Target, bacterial RNA polymerase subunit sigma-24: MTDDREWLERMWSLHAGKVYAYAARRIGRAAAEDVVADTFVVAWRNRRRRPARELPWLYGVARRVVADRRRGEDRRRRLLDRIAAEPGGHDSPSEAAYAALEALGRLAPGDSEALMLTAWEGLTPTEAAAALGVTSASFRMRLSRARRRLLAEMSSGDEVS

Starting minibinder, 63 residues: DDDDEEVEEELKAKFQKALAKVMSDGASDKDWRKFMRLMMALINRYIFGDDSGLDEFEDLLDD

Here is the predicted structure of the unmutated complex.
């Protein structure tokens, strides 16, 4: 087995499940397997320039793959609608959780991604900045803005609910 | 597990508390991270119905 193939197999073994979860939480389980496959095709293409931080790099690739797929779909389709189309879940989330998820889905992609990468994928601000291709200072500013915008969306979307 | 209903009710209660905290003045980065992680735990139970969300929020349930 070549050194490149061994590297890719190790990357897959360590990270494919996390890339799957990343994708499923953003565009649903049905599309997530294809996102994983496409992400690792990119990893193979870049095997000669191996990233120092593998998982943040893979999330950056997966983000672009997800974005490409969303351009082929209705851009206004809500995050929860994409997720809820998957079988195998419980009945429904609480009204408060559902409202927060809808508000998150209404944010600009960069704002929602900043919140999710740090909290859901558990990246440090430095790692999340790398995944987004921005500086750590820029990311922290984006995260602060995203939080304010989420609260505004939750208040506005609540409109009596 | 038969404890899923109890876990879900505790998650909902903690989520509502965390939401109130981030809506208040002076919410910290830690408060925000907890709020978002509780949201994710509810999503994971909704989508997957598996223990992967439990591992990610075990420390939150003790808070």
């Amino acid at each position: 087995m070549t050194d490149d193939r061994e590297w890719l197999e190790r990357m897959w073994s360590l990270h494919a499940g996390k890339v799957y979860a990343y994708a499923a939480r953003r565009i649903g389980r049905a599309a997530a397997e294809d996102v994983v496959a496409d992400t690792f095709v990119v990893a193979w293409r870049n095997r000669r320039r191996r990233p120092a931080r593998e998982l943040p790099w893979l999330y950056g690739v997966a983000r672009r793959v997800v974005a490409d797929r969303r351009r082929g779909e209705d851009r206004r389709r809500r995050l929860l609608d994409r997720i809820a189309a998957e079988p195998g879940g419980h009945d429904s989330p609480s009204e408060a959780a559902y409202a927060a998820l809808e508000a998150l889905g209404r944010l600009a992609p960069g704002d929602s991604e900043a919140l999710m990468l740090t909290a859901w994928e558990g990246l440090t601000p430095t790692e999340a900045a790398a995944a987004l291709g921005v500086t750590s200072a820029s990311f922290r500013m984006r995260l602060s803005r995203a939080r304010r915008r989420l609260l505004a969306e939750m208040s506005s979307g609540d409109e009596v609910s | 597990d038969d404890d899923d209903e109890e876990v879900e009710e505790e998650l909902k209660a903690k989520f509502q508390k965390a939401l109130a905290k981030v809506m208040s003045d002076g919410a910290s980065d830690k408060d925000w991270r907890k709020f978002m992680r509780l949201m994710m735990a509810l999503i994971n139970r909704y989508i997957f119905g598996d223990d992967s969300g439990l591992d990610e929020f075990e420390d939150l349930l003790d808070d």

The site was largely helical, comprising target residues Ala21 to Arg29, His90 to Leu104, Leu115 to Trp120 and Arg147 to Ser155. The starting binder met it with helices 1 and 2, mostly through nonpolar side chains. All structures and binding effects were computed, not measured. Each design was built on and compared with the reference, the best design up to that point, initially the starting binder.

With E8M and F48Y, the binder was predicted to bind more tightly. Phe48, in binder helix 2, had rested on target Ala24, whereas Tyr48 lay against target Arg29 and hydrogen-bonded to its backbone. Binder residue 8 only grazed the target as either side chain. The added hydroxyl offered a plausible explanation, although the replacements were not separated. Both were carried into the new reference.

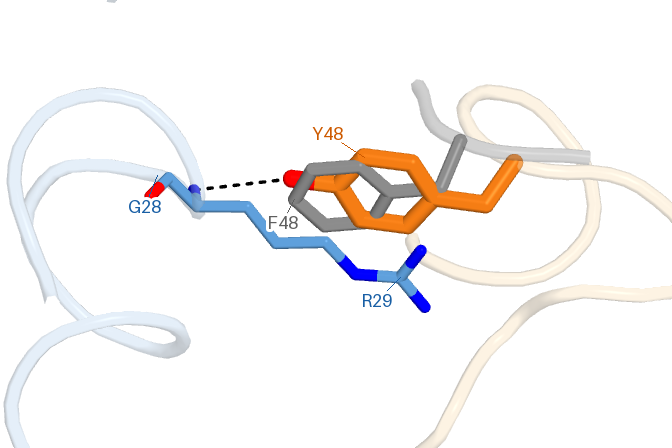
F48Y near target Gly28 and Arg29, with the old binder laid onto the new pose (old side chain gray, new one orange, target residues blue). Only one of the repeated predictions is pictured each time, with dashes for its possible hydrogen bonds; the text counts only contacts that most of the models share.

V22T with L54Y decreased predicted affinity. Binder Thr22, like the valine, scarcely reached target Leu151. Leu54, in binder helix 3, had no stable contact, while Tyr54 met target Ala24 and Arg29. The salt bridge from binder Asp51 to that arginine disappeared, and the added packing brought no net benefit.

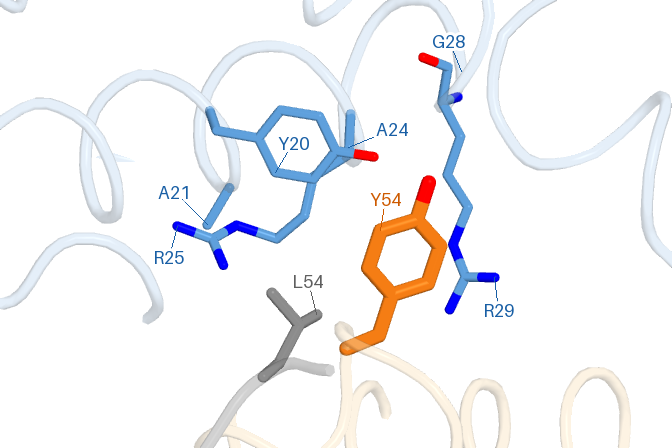
L54Y with target Tyr20, Ala21, Ala24, Arg25, Gly28 and Arg29.

The design carrying M36D and M39W was predicted to bind more weakly. In binder helix 2, Met36 had lain among target Leu104, Leu115, Met116, Ala119 and Trp120. Asp36 formed a salt bridge with target Arg147 but retained only Ala119 from that set. Binder Trp39 reached more of the target than the methionine had, and the pose shifted. A short, charged residue beside a bulky ring probably fitted this nonpolar surface poorly.

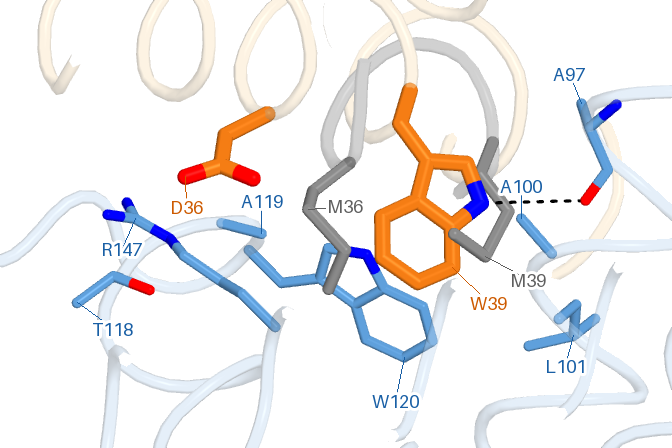
M36D and M39W with target Ala97, Ala100, Leu101, Thr118, Ala119, Trp120 and Arg147.

Combining M40F with L54M lowered predicted affinity. Binder Phe40 kept the methionine's partners, target Arg25 and Trp120, and binder residue 54 still made no lasting contact. Binder Trp32, Arg33 and Met39, however, lost target Leu115, Ala119 and Leu101, respectively. The rigid ring may have disturbed the seating of helix 2.

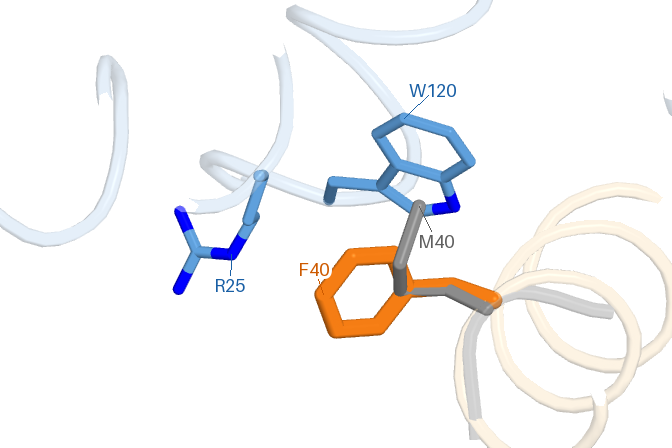
M40F with target Arg25 and Trp120.

Y46Q and E56R together gave weaker predicted binding. Binder Tyr46 had hydrogen-bonded to the backbone of target Ile83 and covered Asp91, Ser92 and Pro93, whereas Gln46 only brushed target Pro93 and Tyr98. Charge reversal at binder position 56 removed a salt bridge with target Arg25. Either loss could have contributed.

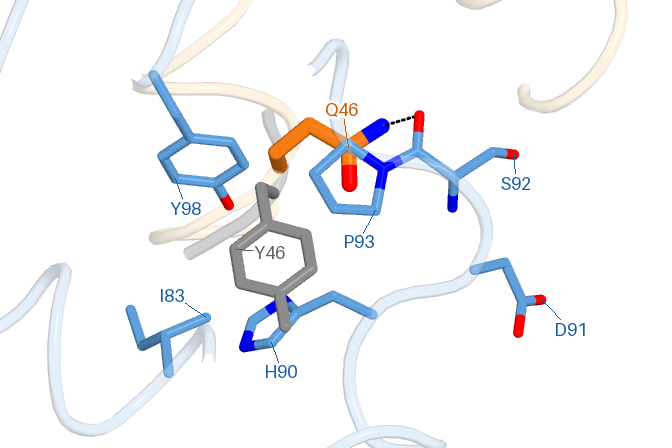
Y46Q with target Ile83, His90, Asp91, Ser92, Pro93 and Tyr98.

Predicted affinity fell after Y48F and L54F. Binder Phe48 still lay against target Arg29 but, lacking a hydroxyl, made no hydrogen bond to its backbone. Binder Phe54 hardly reached the same arginine. This agreed with a useful role for the Tyr48 hydroxyl, although the second replacement prevented a firm assignment.

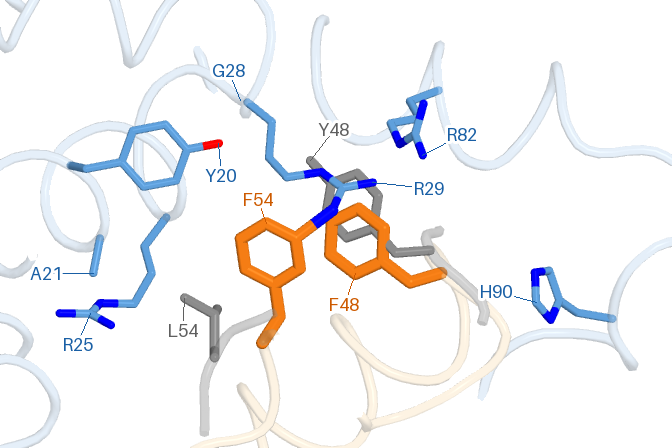
Y48F and L54F with target Tyr20, Ala21, Arg25, Gly28, Arg29, Arg82 and His90.

For E9A with Y46F, predicted affinity decreased sharply. Glu9, in binder helix 1, had made only marginal contact with target His90, and alanine made none that persisted. Binder Phe46 lost the hydrogen bond to target Ile83 and settled on Pro93, Ser94 and Ala97. The pose shifted, and binder Lys12 lost its hydrogen bond to the backbone of target Ser92, suggesting a wider rearrangement along this stretch.

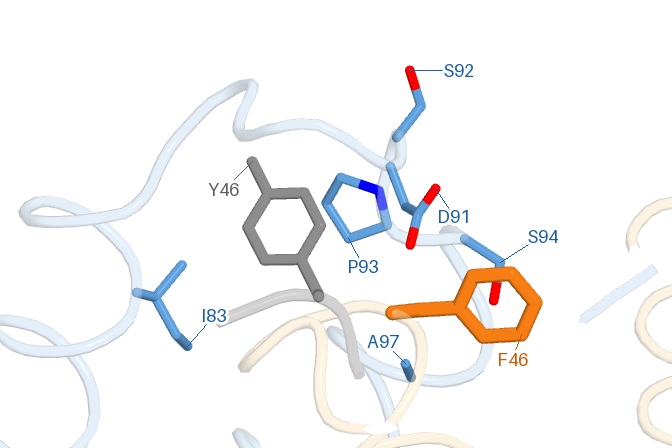
Y46F with target Ile83, Asp91, Ser92, Pro93, Ser94 and Ala97.

A binder bearing M36I and L42N was predicted to bind much more weakly. Its Ile36 retained target Ala119 and Trp120 but no longer reached Leu104, Leu115 or Met116. Binder Asn42 stayed on target Ala97, placing a polar amide against a methyl group. Since both aspartate and isoleucine shed contacts at position 36, the length and flexibility of methionine probably mattered as well as its hydrophobicity.

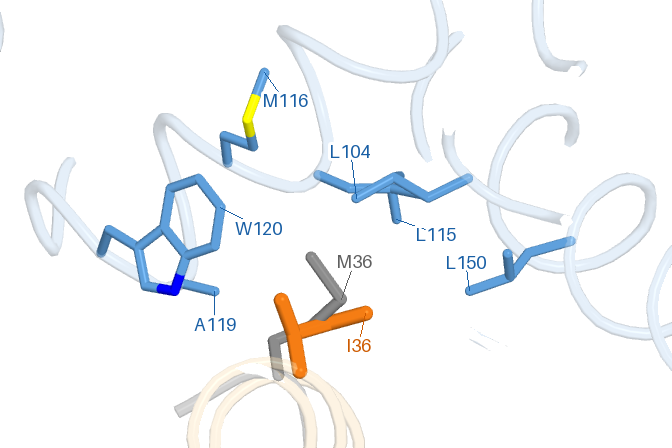
M36I with target Leu104, Leu115, Met116, Ala119, Trp120 and Leu150.

Introducing F15L and R37F reduced predicted affinity. Binder Leu15 occupied target Ala96 and Ala97 as the phenylalanine had, and binder residue 37 remained at the margin of target Trp120. Elsewhere, the salt bridge between binder Asp51 and target Arg29 was lost while other contacts formed. These changes did not clearly explain the decrease.

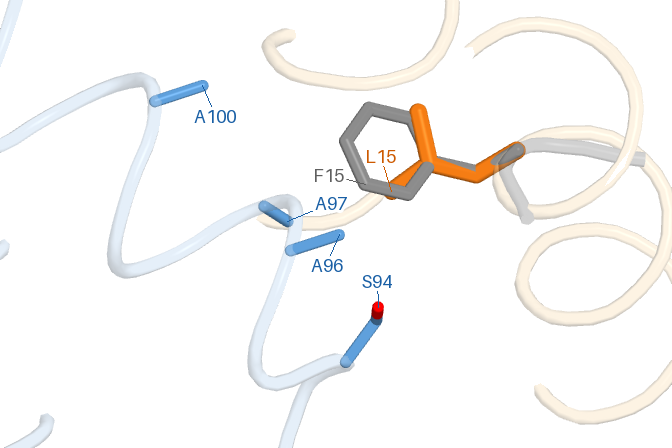
F15L with target Ser94, Ala96, Ala97 and Ala100.

F35Y combined with M40F caused a large drop in predicted affinity. In the reference, binder Phe35 had rested on target Met154, and binder Met40 on target Arg25 and Trp120. The new complex could not be modelled with confidence, so no particular contact could be held responsible.

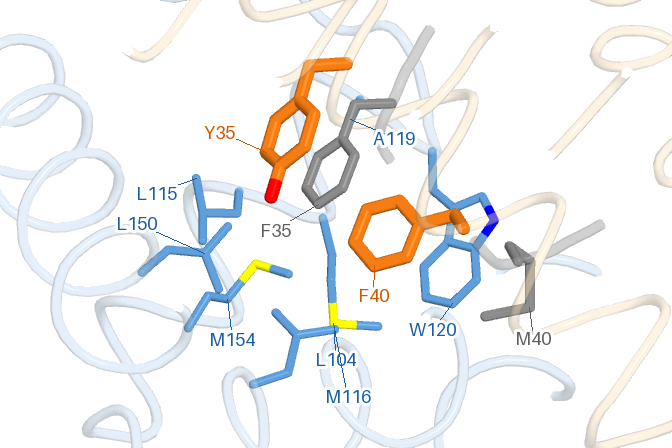
M40F and F35Y with target Leu104, Leu115, Met116, Ala119, Trp120, Leu150 and Met154.

The pairing of E5M and F35Y was also predicted to bind far more weakly. Binder Met5 gave up the glutamate's contact with target His90, and binder Tyr35 only skimmed target Leu150 and Met154. Both designs containing F35Y had fallen steeply, suggesting that a hydroxyl was poorly accommodated in this nonpolar patch, though the replacement was never tested alone.

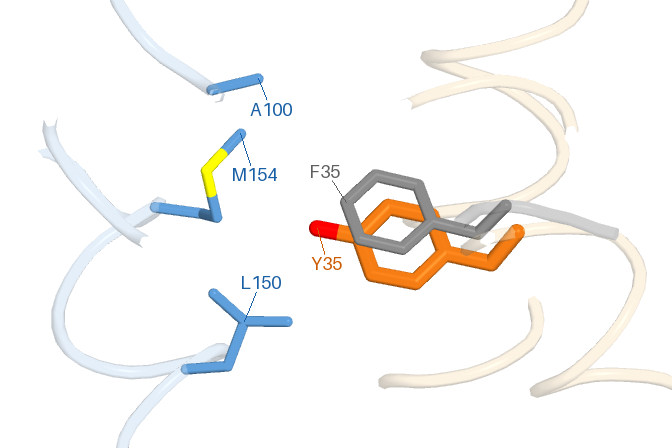
F35Y with target Ala100, Leu150 and Met154.

Y46F with L54M weakened predicted binding. This time binder Phe46 kept the tyrosine's packing on target Ile83 and Asp91 to Pro93 and added Glu86, but the hydrogen bond to Ile83 was again absent. Binder Met54 found no stable partner. Preserved ring packing may explain why the decrease was smaller than when Y46F accompanied E9A.

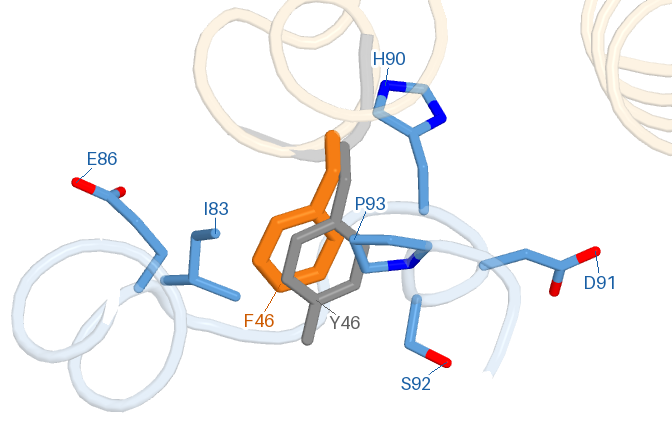
Y46F with target Ile83, Glu86, His90, Asp91, Ser92 and Pro93.

Predicted affinity increased with R33N and M40N. Binder Asn33 remained on target Ala119, while binder Asn40 kept target Trp120 and no longer packed against Arg25. No gained contact explained the result, and the salt bridge from binder Asp51 to target Arg29 was lost. Removing a positive charge near an arginine-rich site may have helped, as may reducing bulk at position 40, where phenylalanine had accompanied decreases. The reference took on both replacements.

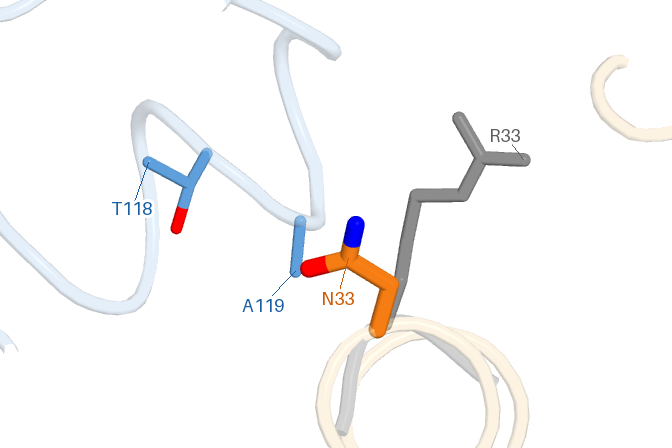
R33N with target Thr118 and Ala119.

W32D together with M39Y gave much weaker predicted binding. Binder Trp32 had spanned target Leu115, Arg147 and Leu151, and binder Met39 had contacted target Ala100 and Leu101. No reliable arrangement emerged for the new complex. Loss of the large indole surface and crowding at position 39 were both possible causes.

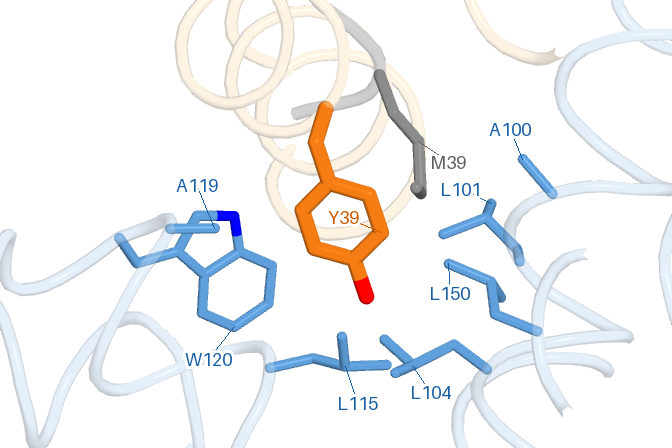
M39Y with target Ala100, Leu101, Leu104, Leu115, Ala119, Trp120 and Leu150.

After M39F and E56D, predicted affinity decreased substantially. Binder Phe39 extended to target Leu104 and Trp120, but binder Met36 lost target Leu104 and Met116, as though the ring had displaced it. The shorter binder Asp56 no longer paired with target Arg25. All three aromatic residues tried at position 39 had accompanied decreases, consistent with a space better suited to a flexible chain.

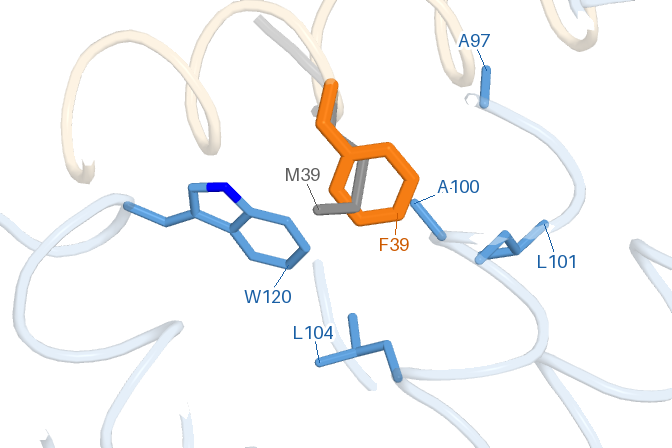
M39F with target Ala97, Ala100, Leu101, Leu104 and Trp120.

M23Q and G53P left predicted affinity essentially unchanged, and neither was retained. Binder residue 23 lay at the edge of target Leu151 before and after, and binder Pro53 made only glancing contact with target Arg29. The salt bridge between binder Glu56 and target Arg25 vanished without a net penalty, suggesting that it was not essential.

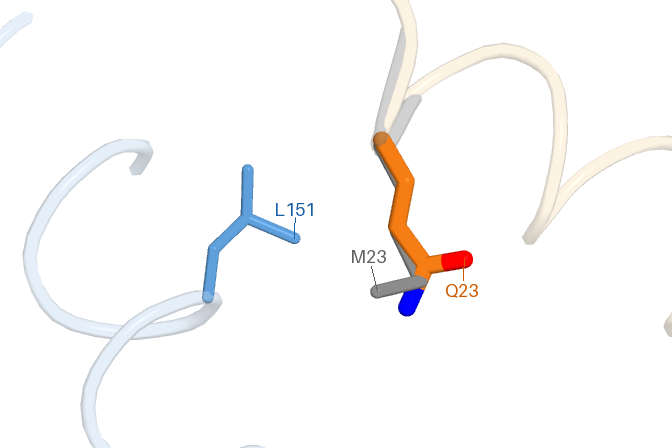
M23Q with target Leu151.

With L42M and I47N, the design was predicted to bind about as tightly as the reference, which was kept. Binder Met42 preserved nonpolar contact with target Ala97. Binder Ile47 had lain against target Arg82 and Ile83, whereas Asn47 hydrogen-bonded to the backbone of Arg82 and Ala84. The new polar contacts may simply have offset the cost of removing water from the amide.

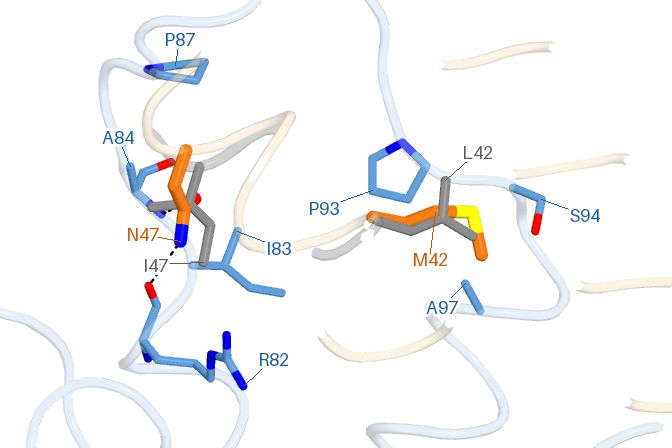
I47N and L42M with target Arg82, Ile83, Ala84, Pro87, Pro93, Ser94 and Ala97.

The replacements K12L and F15Y raised predicted affinity. In binder helix 1, Leu12 lost the lysine's hydrogen bond to target Ser92 and packed against Ser92 and Pro93, while Tyr15 kept target Ala96 but left Ala97. The pose shifted, bringing binder Met23, Phe35 and Met39 onto target Leu151, Met154 and Leu104, respectively, although binder Met36 lost target Leu104 and Met116. The gain may have come from this overall reseating, and neither replacement could be credited alone. This design became the reference.

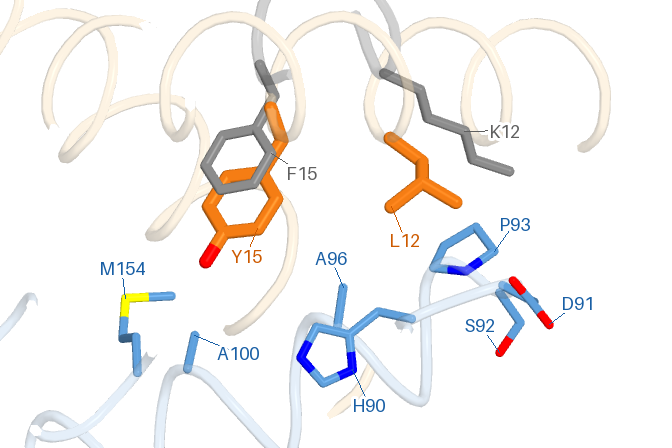
K12L and F15Y with target His90, Asp91, Ser92, Pro93, Ala96, Ala100 and Met154.

N44Q with Y46G was predicted to bind more weakly. Binder Gln44 moved its hydrogen bond from the backbone of target Ala24 to that of Arg25, and binder Asn40 lost its own bond to Arg25. Glycine removed the binder ring that had covered target Pro93 and Ser94. Lost packing, perhaps compounded by glycine's low helix propensity, could have accounted for the decrease.

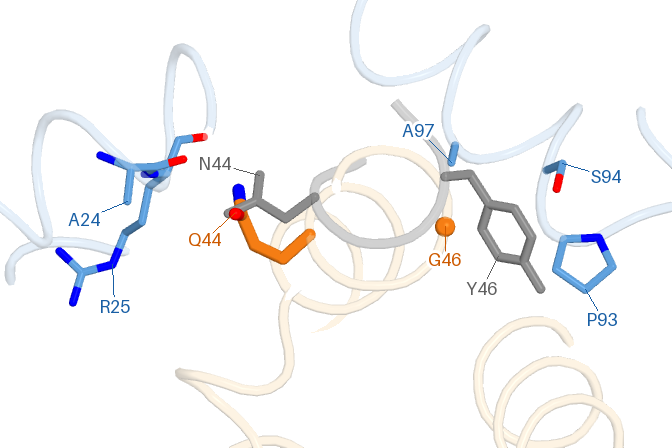
Y46G and N44Q with target Ala24, Arg25, Pro93, Ser94 and Ala97.

The best design overall carried E8M, K12L, F15Y, R33N, M40N and F48Y. It was predicted to bind far more tightly than the starting binder, and its interface was modelled with confidence.

Final sequence: DDDDEEVMEELLAKYQKALAKVMSDGASDKDWNKFMRLMNALINRYIYGDDSGLDEFEDLLDD

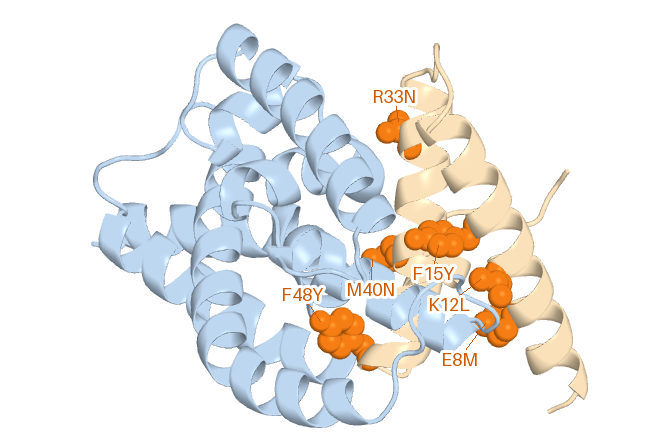
The final complex, with the target pale blue, the binder pale orange and side chains that differ from the start shown as orange spheres.

Overall, the predictions favored a nonpolar face on binder helix 2, with preferences inferred from paired replacements. Binder Trp32 supplied a broad ring against target Arg147 and Leu151, and Phe35 a nonpolar ring against target Met154. Flexible methionines suited binder position 36, on target Leu115, Ala119 and Trp120, and position 39, on target Ala100, Leu104 and Met154. Binder Leu42, Ile43 and Ile47 covered the surface around target Ala97. Leu12 and Tyr15 of binder helix 1, together with Tyr46, met target Ser92 to Ala96.

Beside this core, the predictions favored neutral polar groups able to reach the target backbone. In the final model, binder Asn40, Asn44 and Tyr48 hydrogen-bonded to target Arg25, Ala24 and Arg26, respectively, and binder Asn33 rested on target Ala119. Binder Asp29, Asp55 and Glu56 complemented target Arg147, Arg29 and Arg25, although not every salt bridge appeared necessary.

The predictions disfavored designs with an aromatic residue at binder position 39 or 40, a short or branched residue at 36, aspartate at 32, tyrosine at 35, or loss of the tyrosine at 46 or 48. Larger side chains at position 54 brought no predicted benefit, and added contacts alone did not ensure higher predicted affinity.